Engineer: The target is a DUF2288 domain-containing protein: MTDQTSTLYAKLLGETAQISWQELQPYFARGALLQVSAALDLVEAAQALAEDDRTKVAAWLGSGDLAKVDEARAEDFLARDPQLWAVVVAPWVLIQERGARTSSN

The starting nanobody is: EVQLVESGGGVVQPGGSLRLSCAASGSISTMNMLHWYRQAAGIERELIATISSNGYTDYVDSVKGRFTISRDNSENTMYLQMNSLRAEDTGLYYCAALRLGGGKASPYWGQGTLVTVSS

Backbone model:
């Protein structure tokens, strides 16, 4: 059910934050990281998990729009240190890479 | 700013128990994750227990069944109950918290409390 989704959505949005890969590594080590593709809204994915929307979650796992972070991805994050955003829906920490990394001047 | 202070460490014999406390100077109800880490001499700090804001708990295999993390939001305190202690549990135990509100992750760390398991 998605009634009152604006309230839960707003709560999860307020709990979304920029985070470094260094801060995420303990969660990777425990298998708790889910990557959300750029095609999805990170907070919508978090909301679907929080509401136990098994249809949406299964579809996203099948398409790859939602996936556990594997070692290859972790090595890429370590090497590039991209800007990541995170929200917690226990037992998961959902992360999303936002935009291409811009050069800092 | 939130400060975290651990207490309850000490010397205990193998098979014994200790209860660690982590007192926060501010509200822990806004923390998305609360953790215990431990660090043995010469080893990197290891995350050993987690409790999320909704009460979900998780543990590394080496402490599962022996350690229990808990929280009391009204006392702004997190606990680690350690039972059936072994020599390899000796180390410095840190509490930590992670808050994701406000657009950037805010990690908080305690200074650690020493646990020594020896006969």

Analyst: Every structure and every effect on binding here is a computational prediction, not a measurement.

Engineer: Numbering each chain sequentially, what does K104W in the binder's CDR3 do?

Analyst: Predicted affinity is essentially unchanged, so the start remains the running best. Lysine and tryptophan both just graze target Ala17 and Gln18, which suggests that neither side chain contributes much.

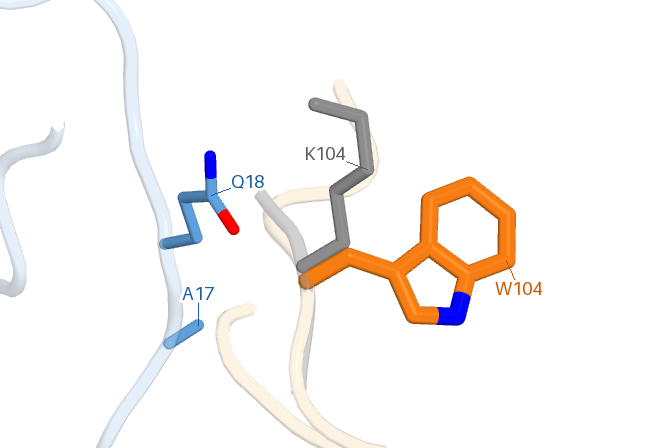
K104W beside target Ala17 and Gln18, with the old side chain gray, the new one orange and target residues blue. These views use one predicted model apiece and draw its polar contacts as dashes; the text goes by what most predictions agree on, which may be fewer bonds.

Engineer: What about A105R, next door?

Analyst: That is a predicted loss. Binder Ala105 makes a backbone-to-backbone hydrogen bond with target Gln18 and rests against Ile19. With arginine, the binder cannot be placed reliably. Where two backbones come this close, there may be little room for a long, charged side chain.

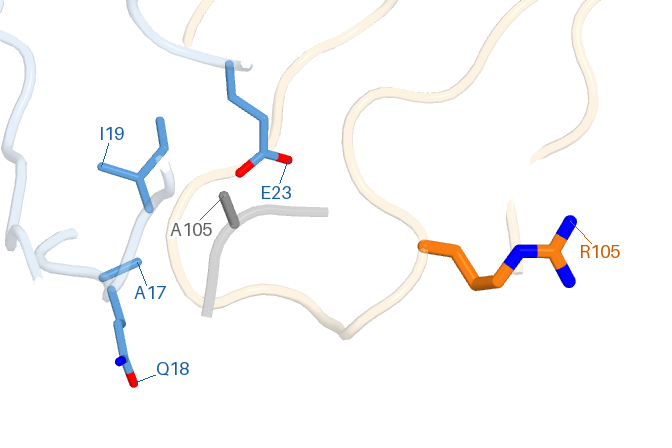
A105R laid onto the earlier design's pose, near target Gln18, Ile19 and Glu23.

Engineer: And A105L?

Analyst: Predicted affinity falls, and the binding geometry is again uncertain. Leucine is hydrophobic like target Ile19, yet it is disfavored too, so size seems a likelier problem than charge alone. Alanine stays.

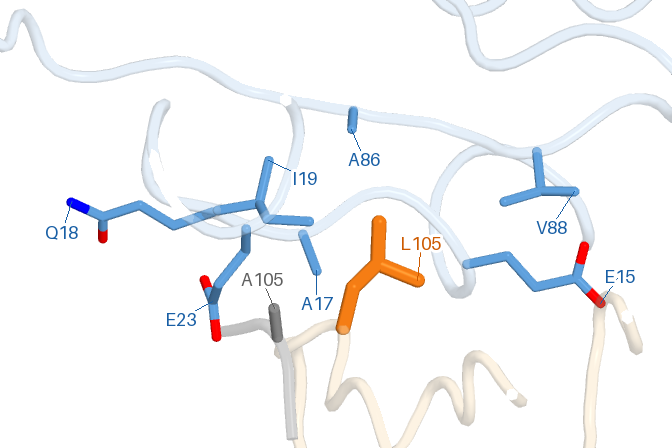
A105L with target residues including Ala17, Gln18 and Ile19.

Engineer: How does S52I in CDR2 fare together with L98H in CDR3?

Analyst: The calculation disfavors the pair. Binder Ser52 only brushes target Ala90, while binder Leu98 lies against Tyr27 on a target helix. The variant has no dependable pose. A more polar histidine could weaken that packing, or isoleucine could crowd the target loop, but this trial cannot separate them.

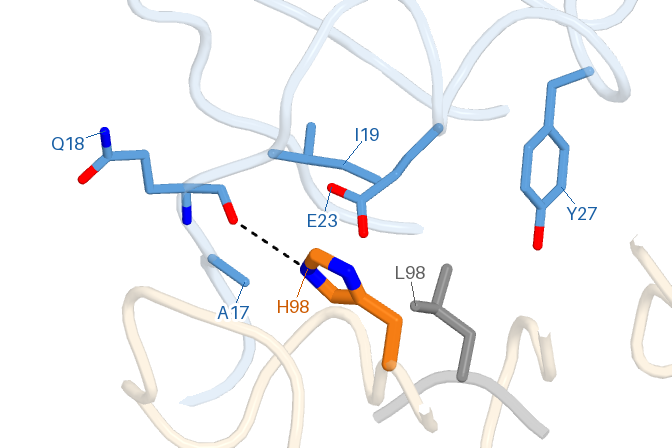
L98H near target Ile19, Glu23 and Tyr27.

Engineer: What happens with L100K?

Analyst: Predicted affinity drops. Binder Leu100, in CDR3, sits against Ala17, Val87 and Val88, a hydrophobic patch on the target's strands. The lysine's contacts are unresolved, but burying a charge on that surface would presumably be costly.

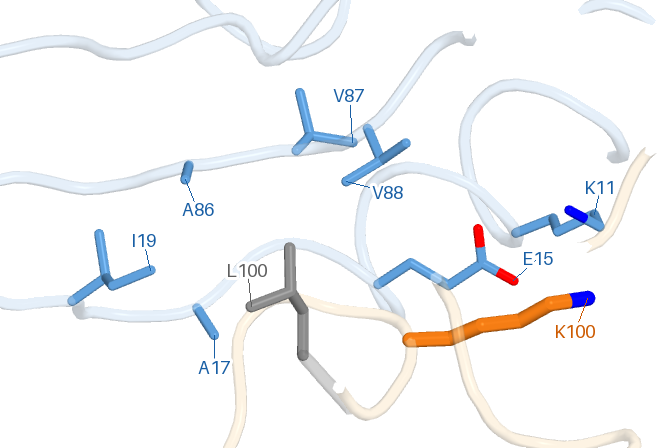
L100K overlaid on the earlier design's pose, with target Ala17, Ala86, Val87 and Val88.

Engineer: And D58E with L98F?

Analyst: Together they give a predicted loss, leaving the start as the running best. In CDR2, binder Asp58 forms a salt bridge with target Arg30, and binder Leu98 meets Tyr27 on the same target helix. Glutamate keeps the charge and phenylalanine the hydrophobicity, but both are larger, so fit may matter as well as chemistry. The new arrangement is uncertain, and neither mutation can be blamed individually.

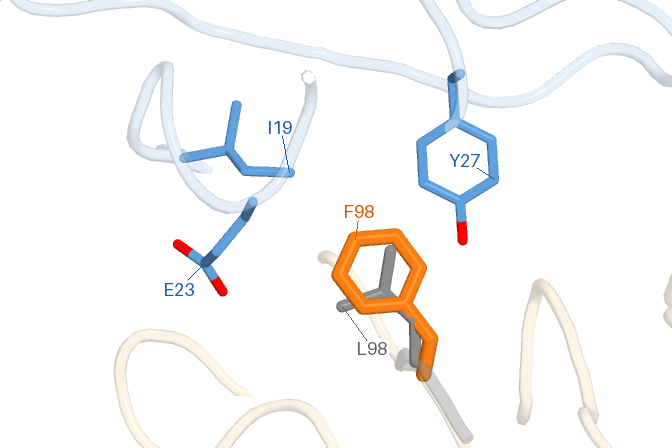
L98F beside target Ile19, Glu23 and Tyr27.

Engineer: What does G101A do in CDR3?

Analyst: It brings a large predicted gain and becomes the running best. The contacts do not explain why: glycine skims target Gly14 and Glu15, and alanine is just as lightly engaged with Gly14 and Ala17. Alanine allows fewer backbone conformations, so it may steady the loop in a shape that suits the target.

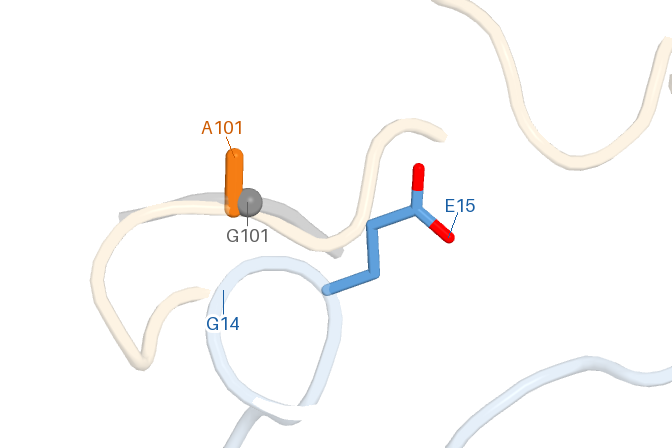
G101A next to target Gly14 and Glu15.

Engineer: On that background, what comes of S52A and Y56F in CDR2?

Analyst: Predicted affinity rises, and both are carried forward. Binder residue 52 still has only marginal contact with target Ala90, and Phe56 leans on the target's Ala90 and Pro91 as tyrosine did. Binder Asn54 also gains a hydrogen bond to the Ala90 backbone. Shedding the hydroxyls may suit this nonpolar loop, though the credit belongs to the pair.

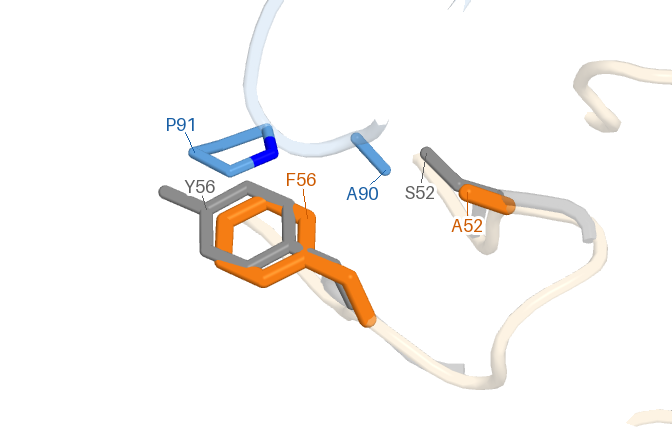
Y56F and S52A with target Ala90 and Pro91.

Engineer: Back in CDR3, what about G103Q?

Analyst: Predicted affinity falls sharply. Glutamine keeps the backbone hydrogen bond that binder Gly103 makes with target Gln18, but one between the backbones of binder Gly102 and target Gly14 disappears. That may be a sign of a strained loop, since glycine can take turns and fit spaces that other residues cannot.

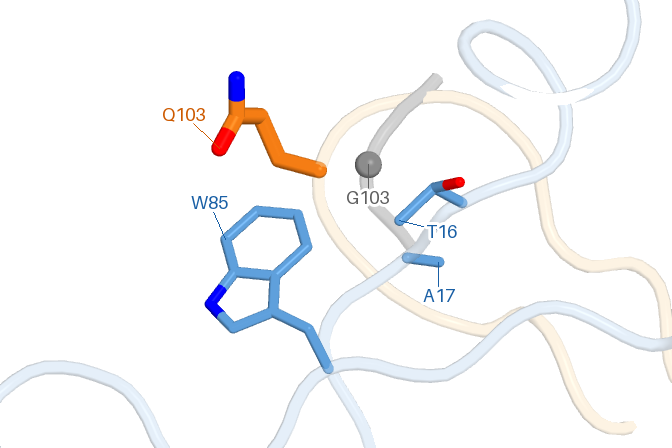
G103Q near target Thr16, Ala17 and Trp85.

Engineer: How about H35L in CDR1 combined with L100K?

Analyst: The calculation strongly disfavors it and yields no trustworthy placement. Binder His35 both touches and hydrogen-bonds to target Tyr27, and a leucine side chain cannot supply that bond. Binder Leu100 now covers target Ala17, Ala86 and Val87. Since L100K was already disfavored alone, the share due to H35L is unknown.

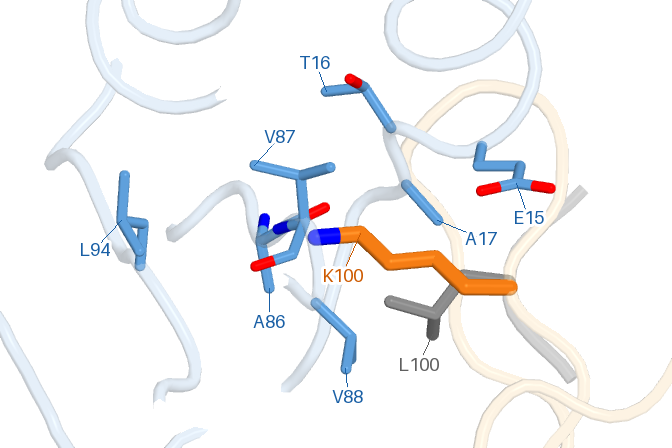
L100K superimposed on the earlier design's pose, near target Ala17, Ala86 and Val87.

Engineer: What do A52V and G103L give?

Analyst: A large predicted loss. Valine makes fuller contact with target Ala90 than alanine did, and leucine retains the backbone bond to target Gln18. Elsewhere, however, binder Asn32 loses its contact with target Val88, and binder Asn54 and Gly102 lose their hydrogen bonds to target Ala90 and Gly14, respectively. Replacing Gly103 is a plausible cause, given G103Q, but valine may contribute.

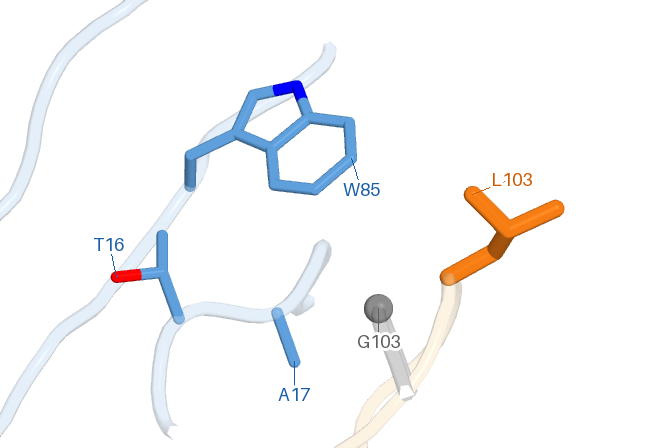
G103L beside target Thr16, Ala17 and Trp85.

Engineer: And L100M with A105Q?

Analyst: Predicted affinity drops steeply, and the new contacts cannot be read with confidence. Methionine is more flexible than the leucine that fits against target Ala17, Ala86 and Val87, while glutamine adds bulk where alanine meets target Ile19. That is consistent with a size limit at binder position 105, although neither mutation is isolated.

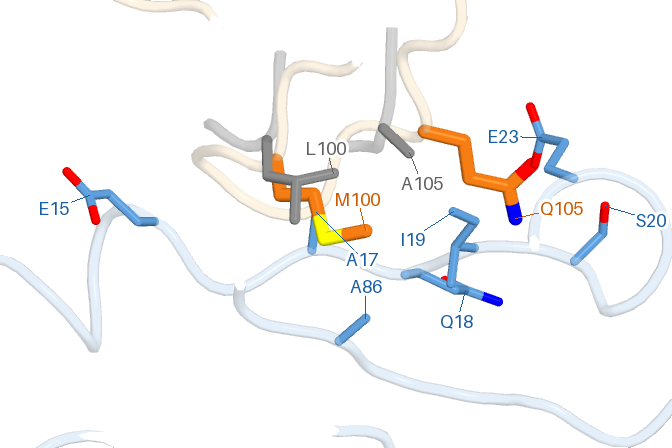
L100M and A105Q with target Ala17, Gln18, Ile19 and Ala86.

Engineer: What does G103K do by itself?

Analyst: It is heavily disfavored by the calculation. The backbone bond to target Gln18 survives, binder Tyr37 and Leu47 gain contact with target Pro26, and binder Leu100 reaches target Val88. Yet the hydrogen bonds from binder Asn54 to target Ala90 and from binder Gly102 to target Gly14 are lost. Extra packing apparently does not make up for removing this glycine.

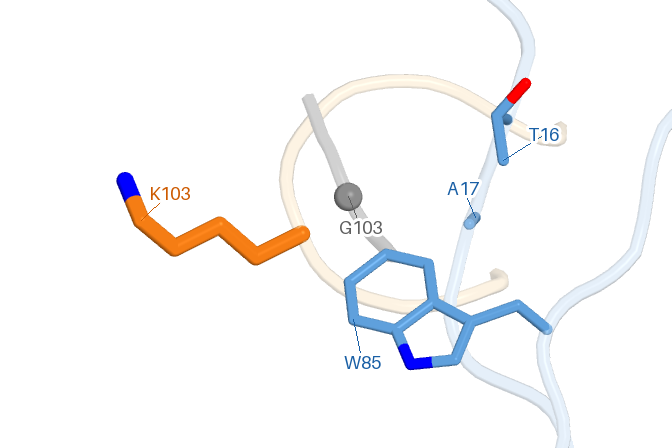
G103K with target Thr16, Ala17 and Trp85.

Engineer: And G103L paired with K104M?

Analyst: The result is a large predicted loss. No reliable pose emerges, so the fate of the backbone bond from binder position 103 to target Gln18 is unclear. Binder Lys104 hardly engages the target and tolerated tryptophan earlier, which makes the glycine replacement the likelier cause.

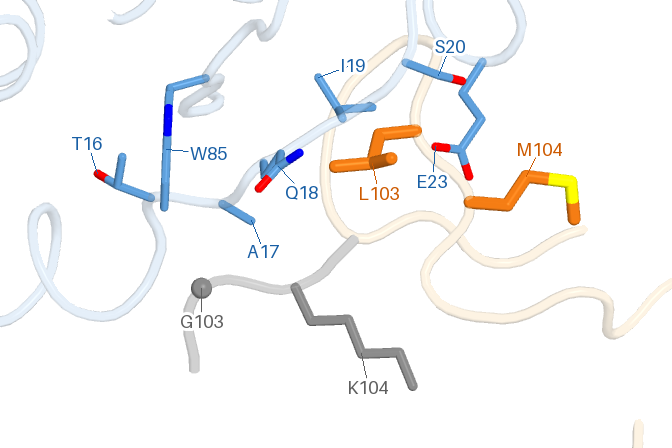
G103L and K104M laid onto the earlier design's pose, near target Thr16, Ala17, Gln18 and Trp85.

Engineer: What about P107T, further along CDR3?

Analyst: It gives a predicted gain and joins the running best. Proline scarcely reaches Glu23 on the target helix, whereas threonine hydrogen-bonds to it. Proline has no hydrogen-bond donor to offer a carboxylate, which plausibly explains the difference. The bond between binder Gly102 and target Gly14 is lost here too, so its absence alone is unlikely to explain the results at position 103.

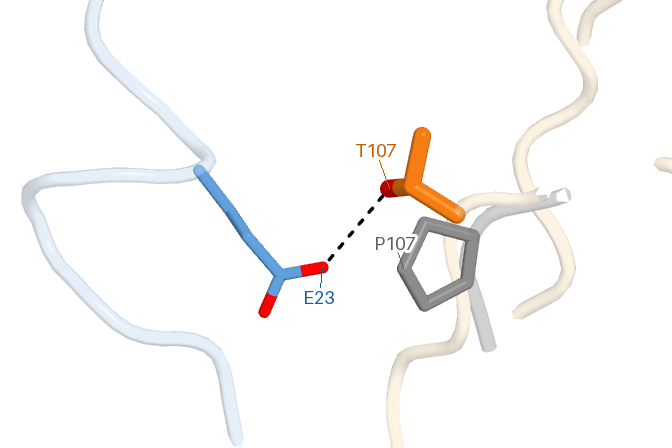
P107T beside target Glu23.

Engineer: How does L100I fare?

Analyst: Predicted affinity falls a long way, so leucine stays. Leucine contacts target Ala17, Ala86 and Val87, while isoleucine shifts to Glu15, Thr16 and Ala17, and binder Ala105 loses its backbone bond to target Gln18. Isoleucine is the same size but branches closer to the backbone, which may push the loop out of position.

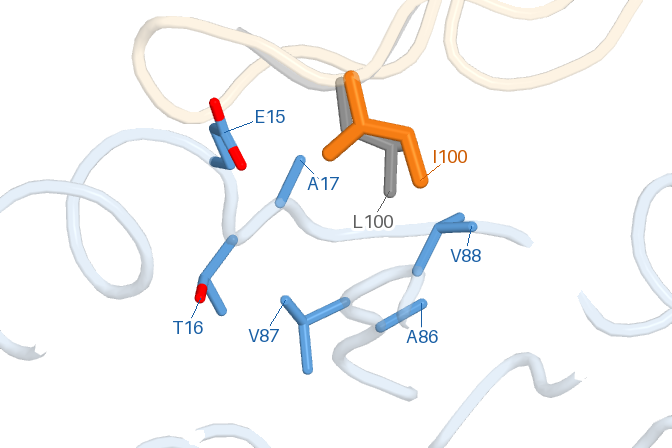
L100I among target Glu15, Thr16, Ala17, Ala86, Val87 and Val88.

Engineer: Which design ranks highest overall?

Analyst: The one carrying S52A, Y56F, G101A and P107T, which has a confidently modelled interface and a large predicted gain over the start: EVQLVESGGGVVQPGGSLRLSCAASGSISTMNMLHWYRQAAGIERELIATIASNGFTDYVDSVKGRFTISRDNSENTMYLQMNSLRAEDTGLYYCAALRLAGGKASTYWGQGTLVTVSS

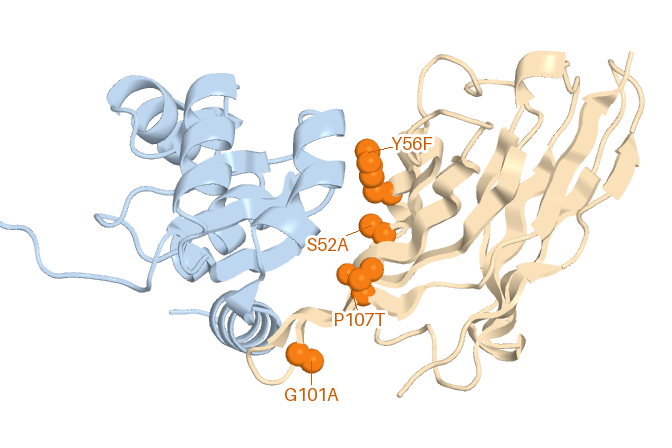
The whole final complex, with the target pale blue, the binder pale orange and side chains that differ from the start as orange spheres.

Engineer: What does this target want from a binder?

Analyst: The predictions favor a CDR3 whose backbone pairs with target Gln18, using glycine at binder position 103 and a small alanine at 105. They also favor leucine at 100 for the hydrophobic patch on the target's strands, alanine over glycine at 101, and threonine at 107 to hydrogen-bond with target Glu23.

Along the target helix, Tyr27 is met by hydrophobic Met33 and Leu98 and hydrogen-bonding His35 from the binder, while target Arg30 pairs with the binder's acidic Asp58. At the target's Ala90 and Pro91 loop, nonpolar binder Ala52 and Phe56 are favored as a pair.

The calculation argues against replacing Gly103, enlarging Ala105, or putting lysine or even isoleucine at 100. Mutations at binder positions 35, 58 and 98 are disfavored too, but the evidence there is weaker because they appear only in combinations.